# Substitutions in an antibody Fv against a Strongyloidea Sushi domain-containing protein

Target, a Sushi domain-containing protein from Strongyloidea (possibly a single domain of it): MWCPSIYSDDCNGSMPAICATSAQAAATVTSTGMNCRLTWTCPIGTSAYYYTGMNSTATPYPGDFAQCFMPPNNNWYLPDGTTEITAVACQTAPIPFAIVVVPVPP

Starting Fv, with heavy and light chains each numbered sequentially: VH: EVQLQESGAELMKPGASVKISCKATGYTFTKYNMEWIKQRPGHSLEWIGEIFPDNGDAYYNEKVKGKVTFTADASSNTAYMQLSSLTSEDSAVYYCARDRPVIDYWGQGTTLTVSS VL: DIELTQSPATLSVTPGDSVSLSCRASQSIKKFLHWYQQKSHESPRLLIKYASTRMSGIPSRFSGSGSGTDFTLSINSVETEDFGVYFCQQDMKYPYTFGGGTKLDIK

The two are predicted to dock like this:
Amino acid sequence: MWCPSIYSDDCNGSMPAICATSAQAAATVTSTGMNCRLTWTCPIGTSAYYYTGMNSTATPYPGDFAQCFMPPNNNWYLPDGTTEITAVACQTAPIPFAIVVVPVPP
Amino acid sequence: EVQLQESGAELMKPGASVKISCKATGYTFTKYNMEWIKQRPGHSLEWIGEIFPDNGDAYYNEKVKGKVTFTADASSNTAYMQLSSLTSEDSAVYYCARDRPVIDYWGQGTTLTVSS
Amino acid sequence: DIELTQSPATLSVTPGDSVSLSCRASQSIKKFLHWYQQKSHESPRLLIKYASTRMSGIPSRFSGSGSGTDFTLSINSVETEDFGVYFCQQDMKYPYTFGGGTKLDIK
Repeated sequence: MWCPSIYSDDCNGSMPAICATSAQAAATVTSTGMNCRLTWTCPIGTSAYYYTGMNSTATPYPGDFAQCFMPPNNNWYLPDGTTEITAVACQTAPIPFAIVVVPVPP
Repeated sequence: EVQLQESGAELMKPGASVKISCKATGYTFTKYNMEWIKQRPGHSLEWIGEIFPDNGDAYYNEKVKGKVTFTADASSNTAYMQLSSLTSEDSAVYYCARDRPVIDYWGQGTTLTVSS
Repeated sequence: DIELTQSPATLSVTPGDSVSLSCRASQSIKKFLHWYQQKSHESPRLLIKYASTRMSGIPSRFSGSGSGTDFTLSINSVETEDFGVYFCQQDMKYPYTFGGGTKLDIK
């Protein structure tokens, strides 16, 4: 498999109220020639979100699959084929990141 | 603007070989698959196969195994399809088409006529 | 191979009519079904990708629906420029396959 799954079992560390694992979302990677597709079915009460890096904010997913194109990059993309993503998770909306001691406006 | 310009119409005799070209402009040639599609008069479209120009990997419909060869020249942004041992069943319009994430831009088609 | 069966083969209508074109797959292709229009002596044009996503520049009278095995292309209020042949195509599995087409003719 050219493209390891980017389904995140821990919602990219964002700690939402509900975070579905790949098993719970039936997340599956399939290969067709030079391309891979990641598909899922989010459990009731969740919807798909994507991430663009370790510290990125969860963004509602515009669709129901992701695509990985062949080498050299092995990168994953939204259905548009151009917006690069690093993780997908079925989840509730994430709780905003909090600064514990002294809040500083963003 | 994305454009795929195919080579001109060909009139060939049975048993010959032909090489159809497809020159790509308006996008990064090596980042998209190139599809080849056959259309016989009054018939549906038939997928012949695809090539990834970056490394030359190609996949062929089993129905054309041994008849078709794809190549790509990244320096000229041109994909090629060679058909060998031509028969009247090869008479058709042949399209090249760009694919990422779906087949979206098509060449104008190359008409191949094989007559005895 | 995944067979795509389109019906009807020909559909004769008057401009202003609304129509539905059917594409049925021999096994589930999820939403990996695309619709093309081909006018006489032209190359195909992509109308709808992924069963229901209309391409930029395609009039809103075109819409697609379905998933799994049964798919529909709908044209609300057909215009004279819409006459031609419509194909469905799947890219879930090799070999990629096309339906036999539906010819949309003026009545």

All structures and outcomes described here were computed, and none rests on a binding measurement.

## Heavy Phe52Ile + light Asp91Glu

This mutant ranked lower than the starting design. Heavy Phe52 in CDR-H2 had rested against target Met34, Met70 and Pro71, while light Asp91 in CDR-L3 had formed a salt bridge and a backbone hydrogen bond with target Arg37. The mutant could not be placed reliably, and either substitution may have been responsible.

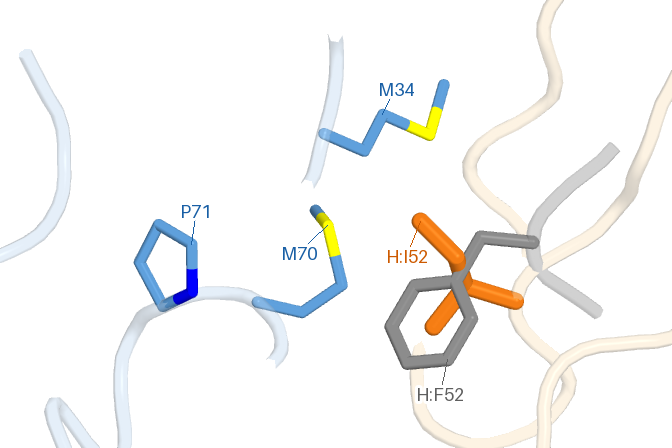
Heavy Phe52Ile, with the old side chain in gray, the new one in orange and target Met34, Met70 and Pro71 in blue. These views use one predicted model apiece and draw its polar contacts as dashes; the discussion ignores those that don't recur across predictions.

## Heavy Glu50Phe + light Asp91Ala

The modelled interface deteriorated sharply. Heavy Glu50 in CDR-H2 had only grazed target Gly33 and Met34. Alanine at light 91 removed the charge that paired with target Arg37, a plausible cause, although no dependable pose emerged and the bulky heavy Phe50 may also have interfered.

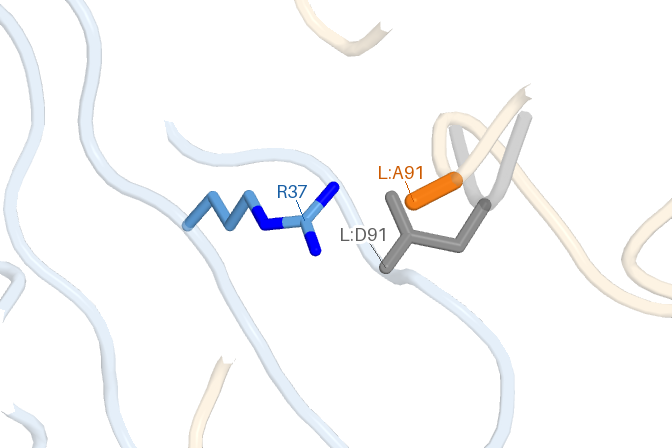
Light Asp91Ala with target Arg37.

## Heavy Arg100Ile

This substitution was expected to hurt. Heavy Arg100 in CDR-H3 had lain against target Phe69. A short, branched side chain may be unable to reproduce that contact, but the mutant's placement was too uncertain to tell.

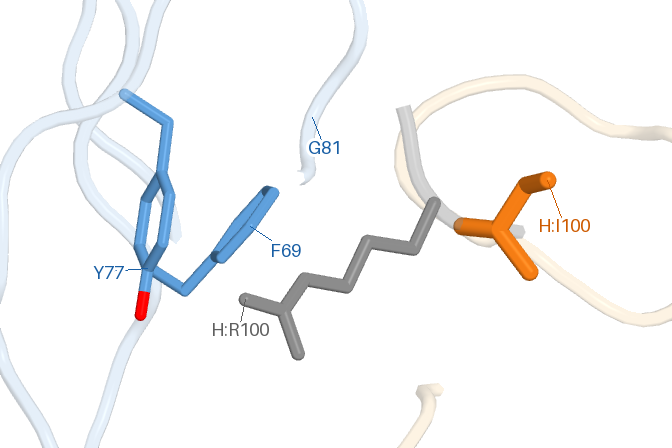
Heavy Arg100Ile near target Phe69, Tyr77 and Gly81.

## Heavy Asp57Asn + light Tyr50Leu

The pair ranked far lower and gave no trustworthy pose. Heavy Asp57 in CDR-H2 had made only marginal contact with target Met34, whereas light Tyr50 in CDR-L2 had packed against target Phe65 and hydrogen-bonded to Gln67. Loss of the aromatic ring seemed the likelier cause, though it was not tested alone.

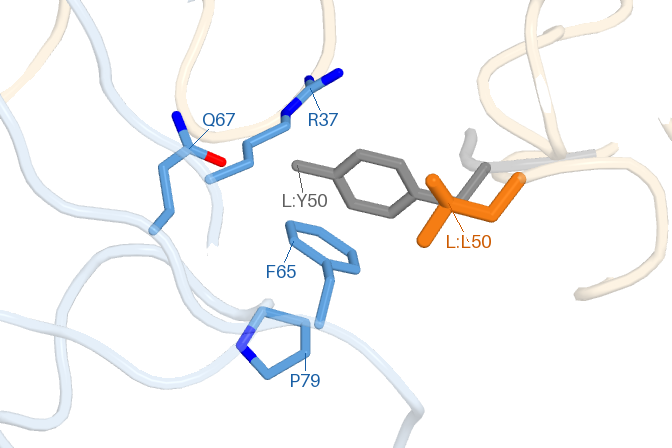
Light Tyr50Leu near target Arg37, Phe65, Gln67 and Pro79.

## Light Phe32Leu

With this single substitution, the modelled interface deteriorated severely. Light Phe32 in CDR-L1 had nestled against target Arg37, Thr39 and Phe65. The leucine mutant had no well-defined pose, suggesting that hydrophobicity alone could not replace the broad, flat ring.

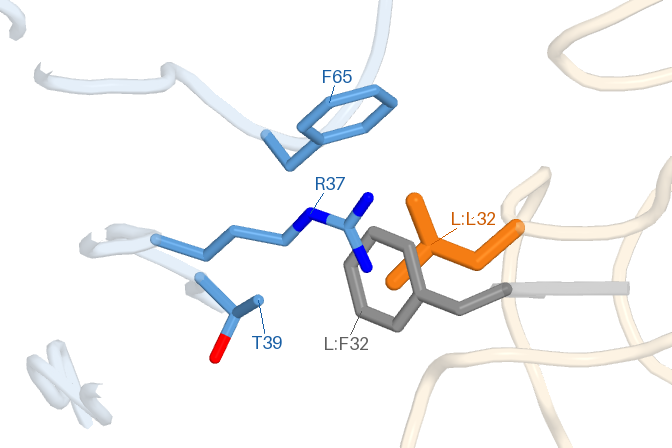
Light Phe32Leu with target Arg37, Thr39 and Phe65.

## Heavy Ile51Lys + light Asp91Trp

These substitutions were expected to hurt considerably. Heavy Ile51 in CDR-H2 had no persistent target contact, but lysine there might disturb the loop itself. Tryptophan at light 91 replaced the acidic partner of target Arg37 with a large neutral ring. The pose was unresolved, and the starting sequence remained the working design.

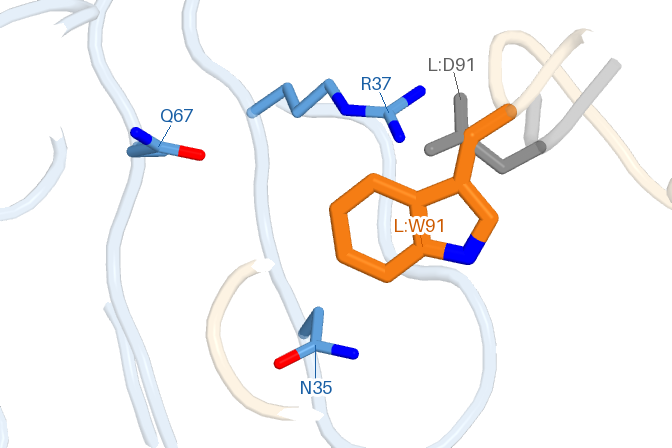
Light Asp91Trp near target Asn35, Arg37 and Gln67.

## Heavy Pro101Ala

The modelled interface improved, and this mutant became the working design. At this CDR-H3 position, alanine touched target Phe69 just as proline had, so that contact did not explain the gain. Removing the proline ring frees a backbone NH and may have let the loop settle more favorably.

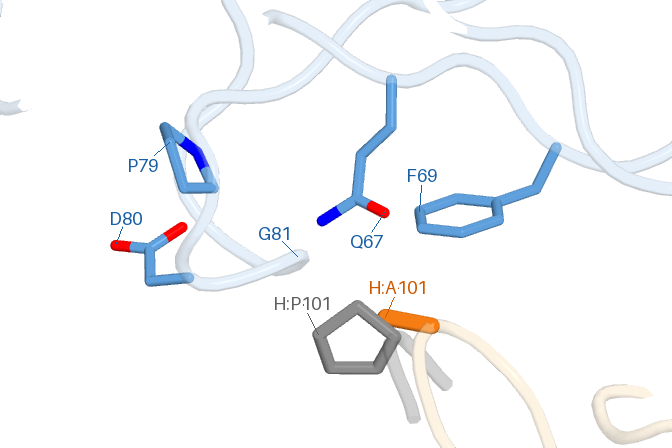
Heavy Pro101Ala near target Gln67, Phe69 and Pro79.

## Heavy Asp54Tyr + light Met92Asp

This mutant ranked higher, and both substitutions were carried forward. In CDR-H2, heavy Asp54 had made no stable contact, whereas tyrosine reached target Pro72; aromatic rings often stack well on proline. In CDR-L3, light Met92's backbone hydrogen bond to target Thr32 gave way to faint contacts with Ser31, Thr32 and Arg37. Light Lys30 also lost its hydrogen bond to target Thr39. The new packing may have outweighed these losses, but the substitutions were not separated.

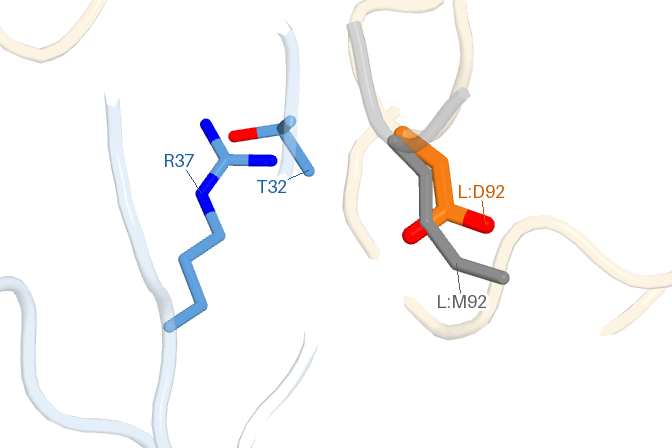
Light Met92Asp with target Thr32 and Arg37.

## Heavy Phe52Asn + light Asp92Thr

The pair was expected to help and entered the working design. Heavy Asn52 gave up the phenylalanine's contact with target Met34, kept Met70 and hydrogen-bonded to the Pro71 backbone. Light Thr92 remained as peripheral as the aspartate.

Elsewhere, light Lys30 regained its bond to target Thr39, light Tyr94 bonded to the target Met34 backbone, and the heavy Arg100 backbone bonded to target Asn35. Heavy Ala101 lost a backbone hydrogen bond to target Arg37. This suggested a broader resettling that could not be credited to either substitution alone.

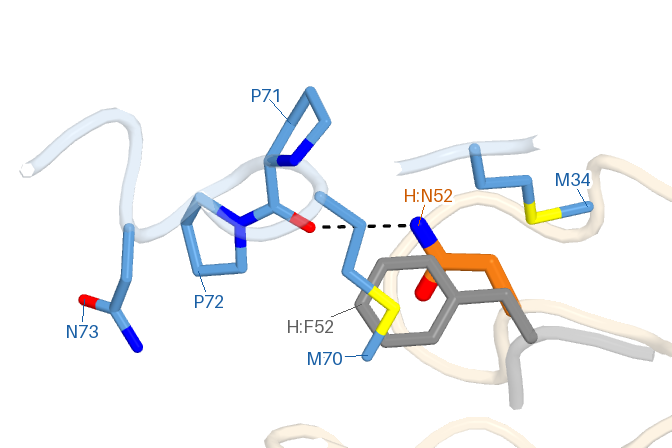
Heavy Phe52Asn near target Met34, Met70 and Pro71.

## Heavy Tyr54Val + light Phe32Tyr

The mutant ranked far below the working design. Heavy Val54 retained target Pro72 but lost the tyrosine's contact with Pro71. Light Tyr32 kept target Arg37 and Phe65 but lost Thr39, and light Tyr96 no longer bonded to the target Thr32 backbone. The added hydroxyl may have fitted poorly, although the smaller valine could also account for the decline.

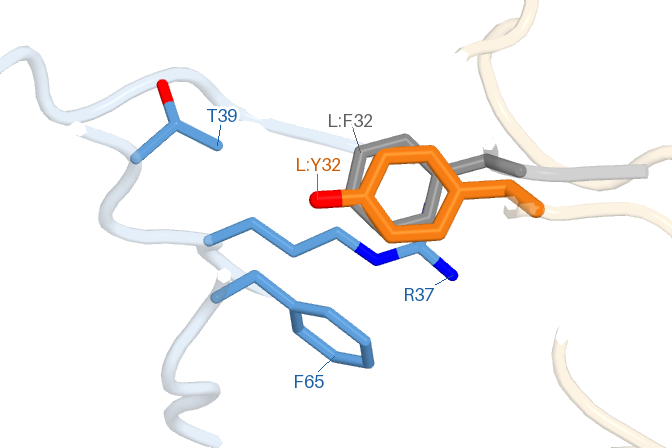
Light Phe32Tyr with target Arg37, Thr39 and Phe65.

## Light Tyr50Phe + light Tyr94Ile

The ranking was essentially unchanged, and the pair was not kept. Light Phe50 preserved the packing against target Phe65 without the bond to Gln67, suggesting that the ring mattered more than the hydroxyl. In CDR-L3, light Ile94 only brushed target Gly33 and lost the bond to the Met34 backbone. Possibly in compensation, heavy Glu50 bonded to that backbone, heavy Tyr59 contacted target Met34, and light Tyr96 packed against target Thr32.

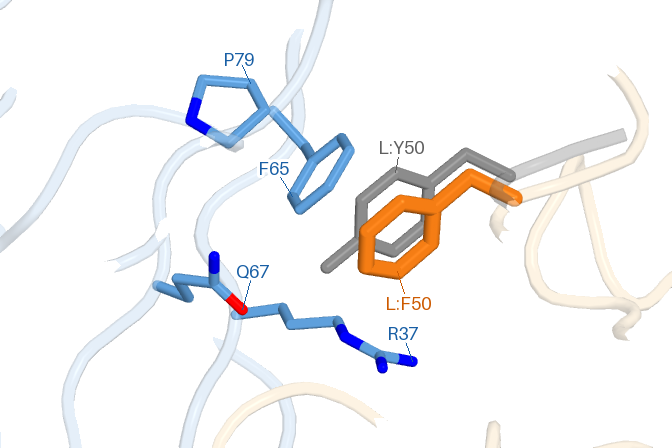
Light Tyr50Phe near target Phe65 and Gln67.

## Light Phe32Ile

A large deterioration of the modelled interface followed this substitution. Isoleucine still met target Arg37 and Phe65, but not Thr39. The hydrogen bonds from light Lys30 to target Thr39 and from heavy Arg100 to target Asn35 disappeared, as did a salt bridge between light Lys31 and target Asp64. Together with the leucine and tyrosine mutants, this suggested that phenylalanine's particular shape helped seat the surrounding loops.

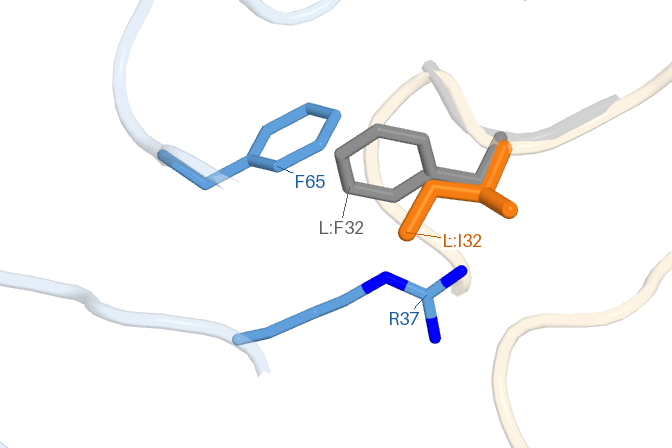
Light Phe32Ile with target Arg37 and Phe65, the old binder laid onto the new pose.

## Heavy Tyr54Leu

Leucine here was expected to hurt. It retained target Pro71 but lost Pro72, and neighboring heavy Asn52 lost its bond to the target Pro71 backbone. Like valine, it covered only part of the proline stretch that the tyrosine ring spanned, which probably explained the decline.

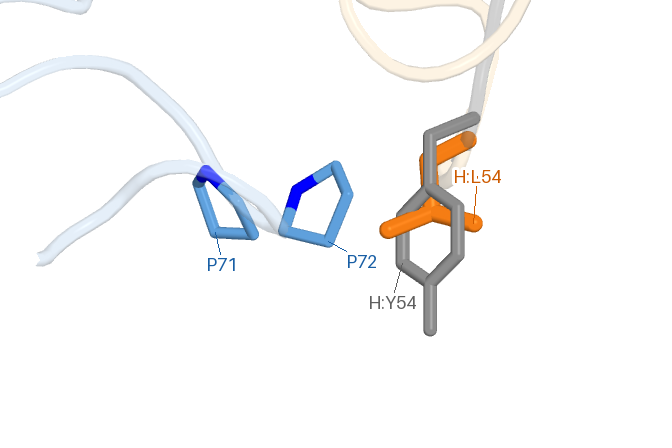
Heavy Tyr54Leu with target Pro71 and Pro72.

## Heavy Tyr32Glu + light Tyr94Phe

This combination ranked lower. Heavy position 32 in CDR-H1 had no lasting target contact in either form. Light Phe94 stayed against target Gly33 but lost the bond to the Met34 backbone. Heavy Arg100 also lost its bond to target Asn35, while heavy Tyr59 gained contact with target Met34. Because isoleucine at light 94 had been tolerated in another pairing, the missing hydroxyl was not a sufficient explanation; the glutamate may have acted indirectly.

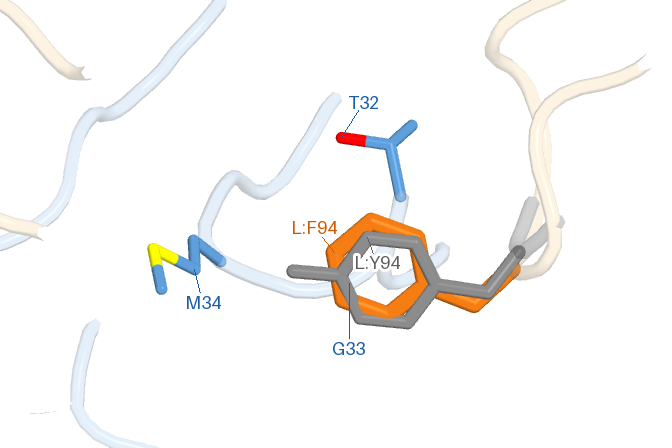
Light Tyr94Phe near target Thr32, Gly33 and Met34.

## Heavy Lys31Asp + heavy Asp99Gly

The modelled interface held roughly steady, and neither substitution was retained. In CDR-H1, heavy Asp31 hydrogen-bonded to target Asn73 through backbone and side chain, where lysine had scarcely reached. In CDR-H3, heavy Gly99 skimmed target Met70, where aspartate had no stable contact, and light Tyr96 gained packing against target Gly33. Losses apparently offset these gains: heavy Ala101 left target Phe69, and the backbone bonds from heavy Arg100 to target Asn35 and from light Asp91 to target Arg37 disappeared.

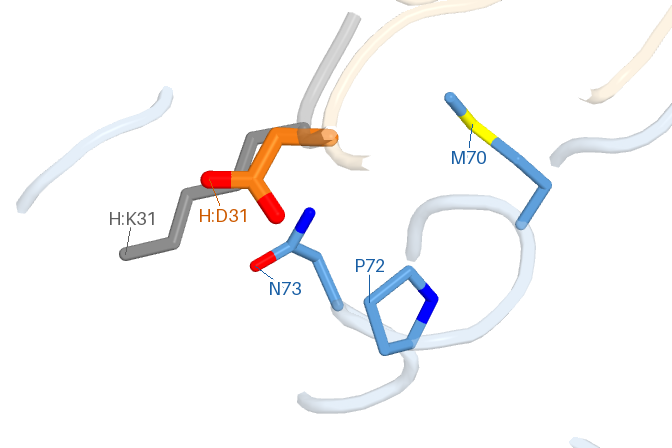
Heavy Lys31Asp near target Met70, Pro72 and Asn73.

## Light Lys31Ser + light Tyr96Trp

The pair was expected to make little difference and was not adopted. Serine in CDR-L1 gave up light Lys31's salt bridge with target Asp64 and its packing against Phe65. In CDR-L3, light Trp96 exchanged a hydrogen bond to the target Thr32 backbone for packing against Thr32 and Gly33. The effects may have cancelled, or both may have been small.

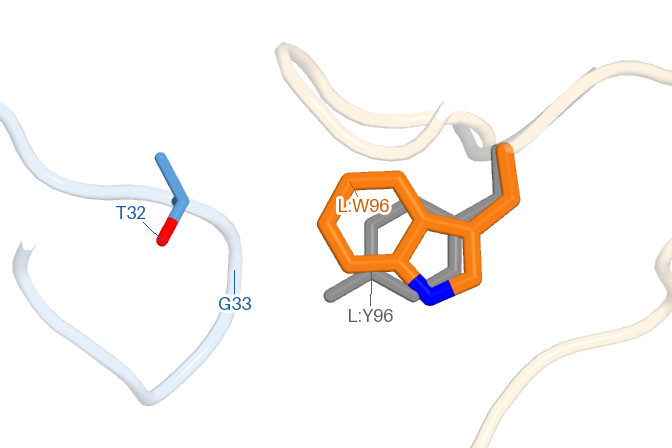
Light Tyr96Trp with target Thr32 and Gly33.

## Light Lys49Gln

This mutant ranked about level with the working design, which was retained. Neither residue at this framework position contacted the target consistently, so the charge appeared unimportant.

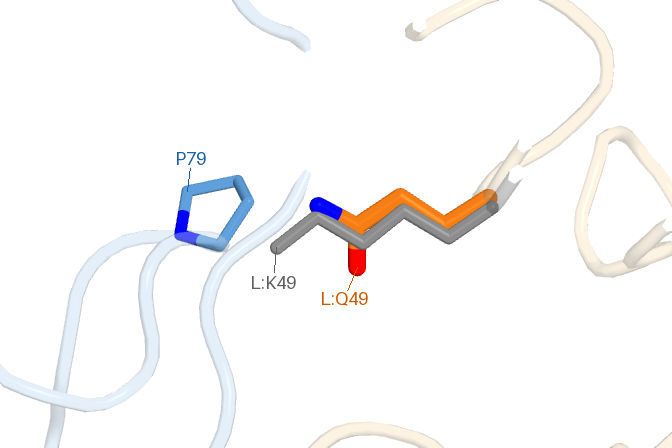
Light Lys49Gln with target Pro79.

## Final design

The best design carried heavy Phe52Asn + Asp54Tyr + Pro101Ala and light Met92Thr. It ranked far higher than the starting design, although its predicted interface was only moderately confident.

Final sequence: VH: EVQLQESGAELMKPGASVKISCKATGYTFTKYNMEWIKQRPGHSLEWIGEINPYNGDAYYNEKVKGKVTFTADASSNTAYMQLSSLTSEDSAVYYCARDRAVIDYWGQGTTLTVSS VL: DIELTQSPATLSVTPGDSVSLSCRASQSIKKFLHWYQQKSHESPRLLIKYASTRMSGIPSRFSGSGSGTDFTLSINSVETEDFGVYFCQQDTKYPYTFGGGTKLDIK

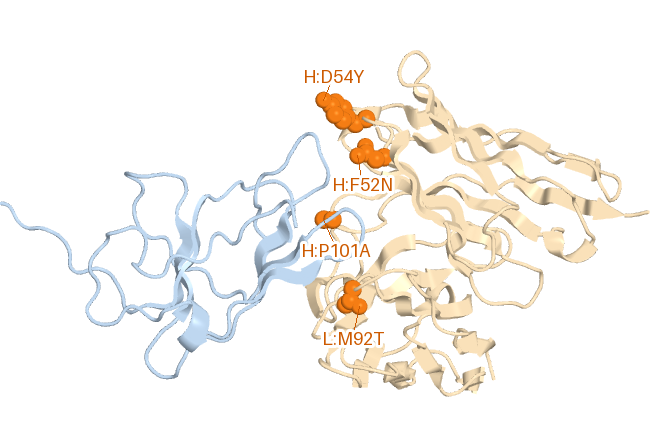
The whole final complex, with the target in pale blue, the binder in pale orange and side chains differing from the start as orange spheres.

## What the predictions favored

On the light chain, the predictions most clearly favored phenylalanine at 32, against target Arg37, Thr39 and Phe65; leucine, isoleucine and tyrosine all appeared in much poorer mutants. They also supported an aromatic ring at light 50 beside target Phe65, and aspartate at light 91 opposite target Arg37. Even glutamate at 91 accompanied a decline, although both positions were only varied in pairs. Light 31, 49, 94 and 96 appeared more tolerant, and light 92 contributed little direct contact.

On the heavy chain, the predictions favored tyrosine at 54 across target Pro71 and Pro72 and, less certainly, a small hydrogen-bonding asparagine at 52. Beside target Phe69, they preferred alanine to proline at heavy 101 and arginine to isoleucine at heavy 100, where the final arginine also bonded to target Asn35 and Tyr77. The main changes to avoid were replacing the rings at light 32, light 50 or heavy 54 with aliphatic side chains, and disturbing the acidic partner of target Arg37.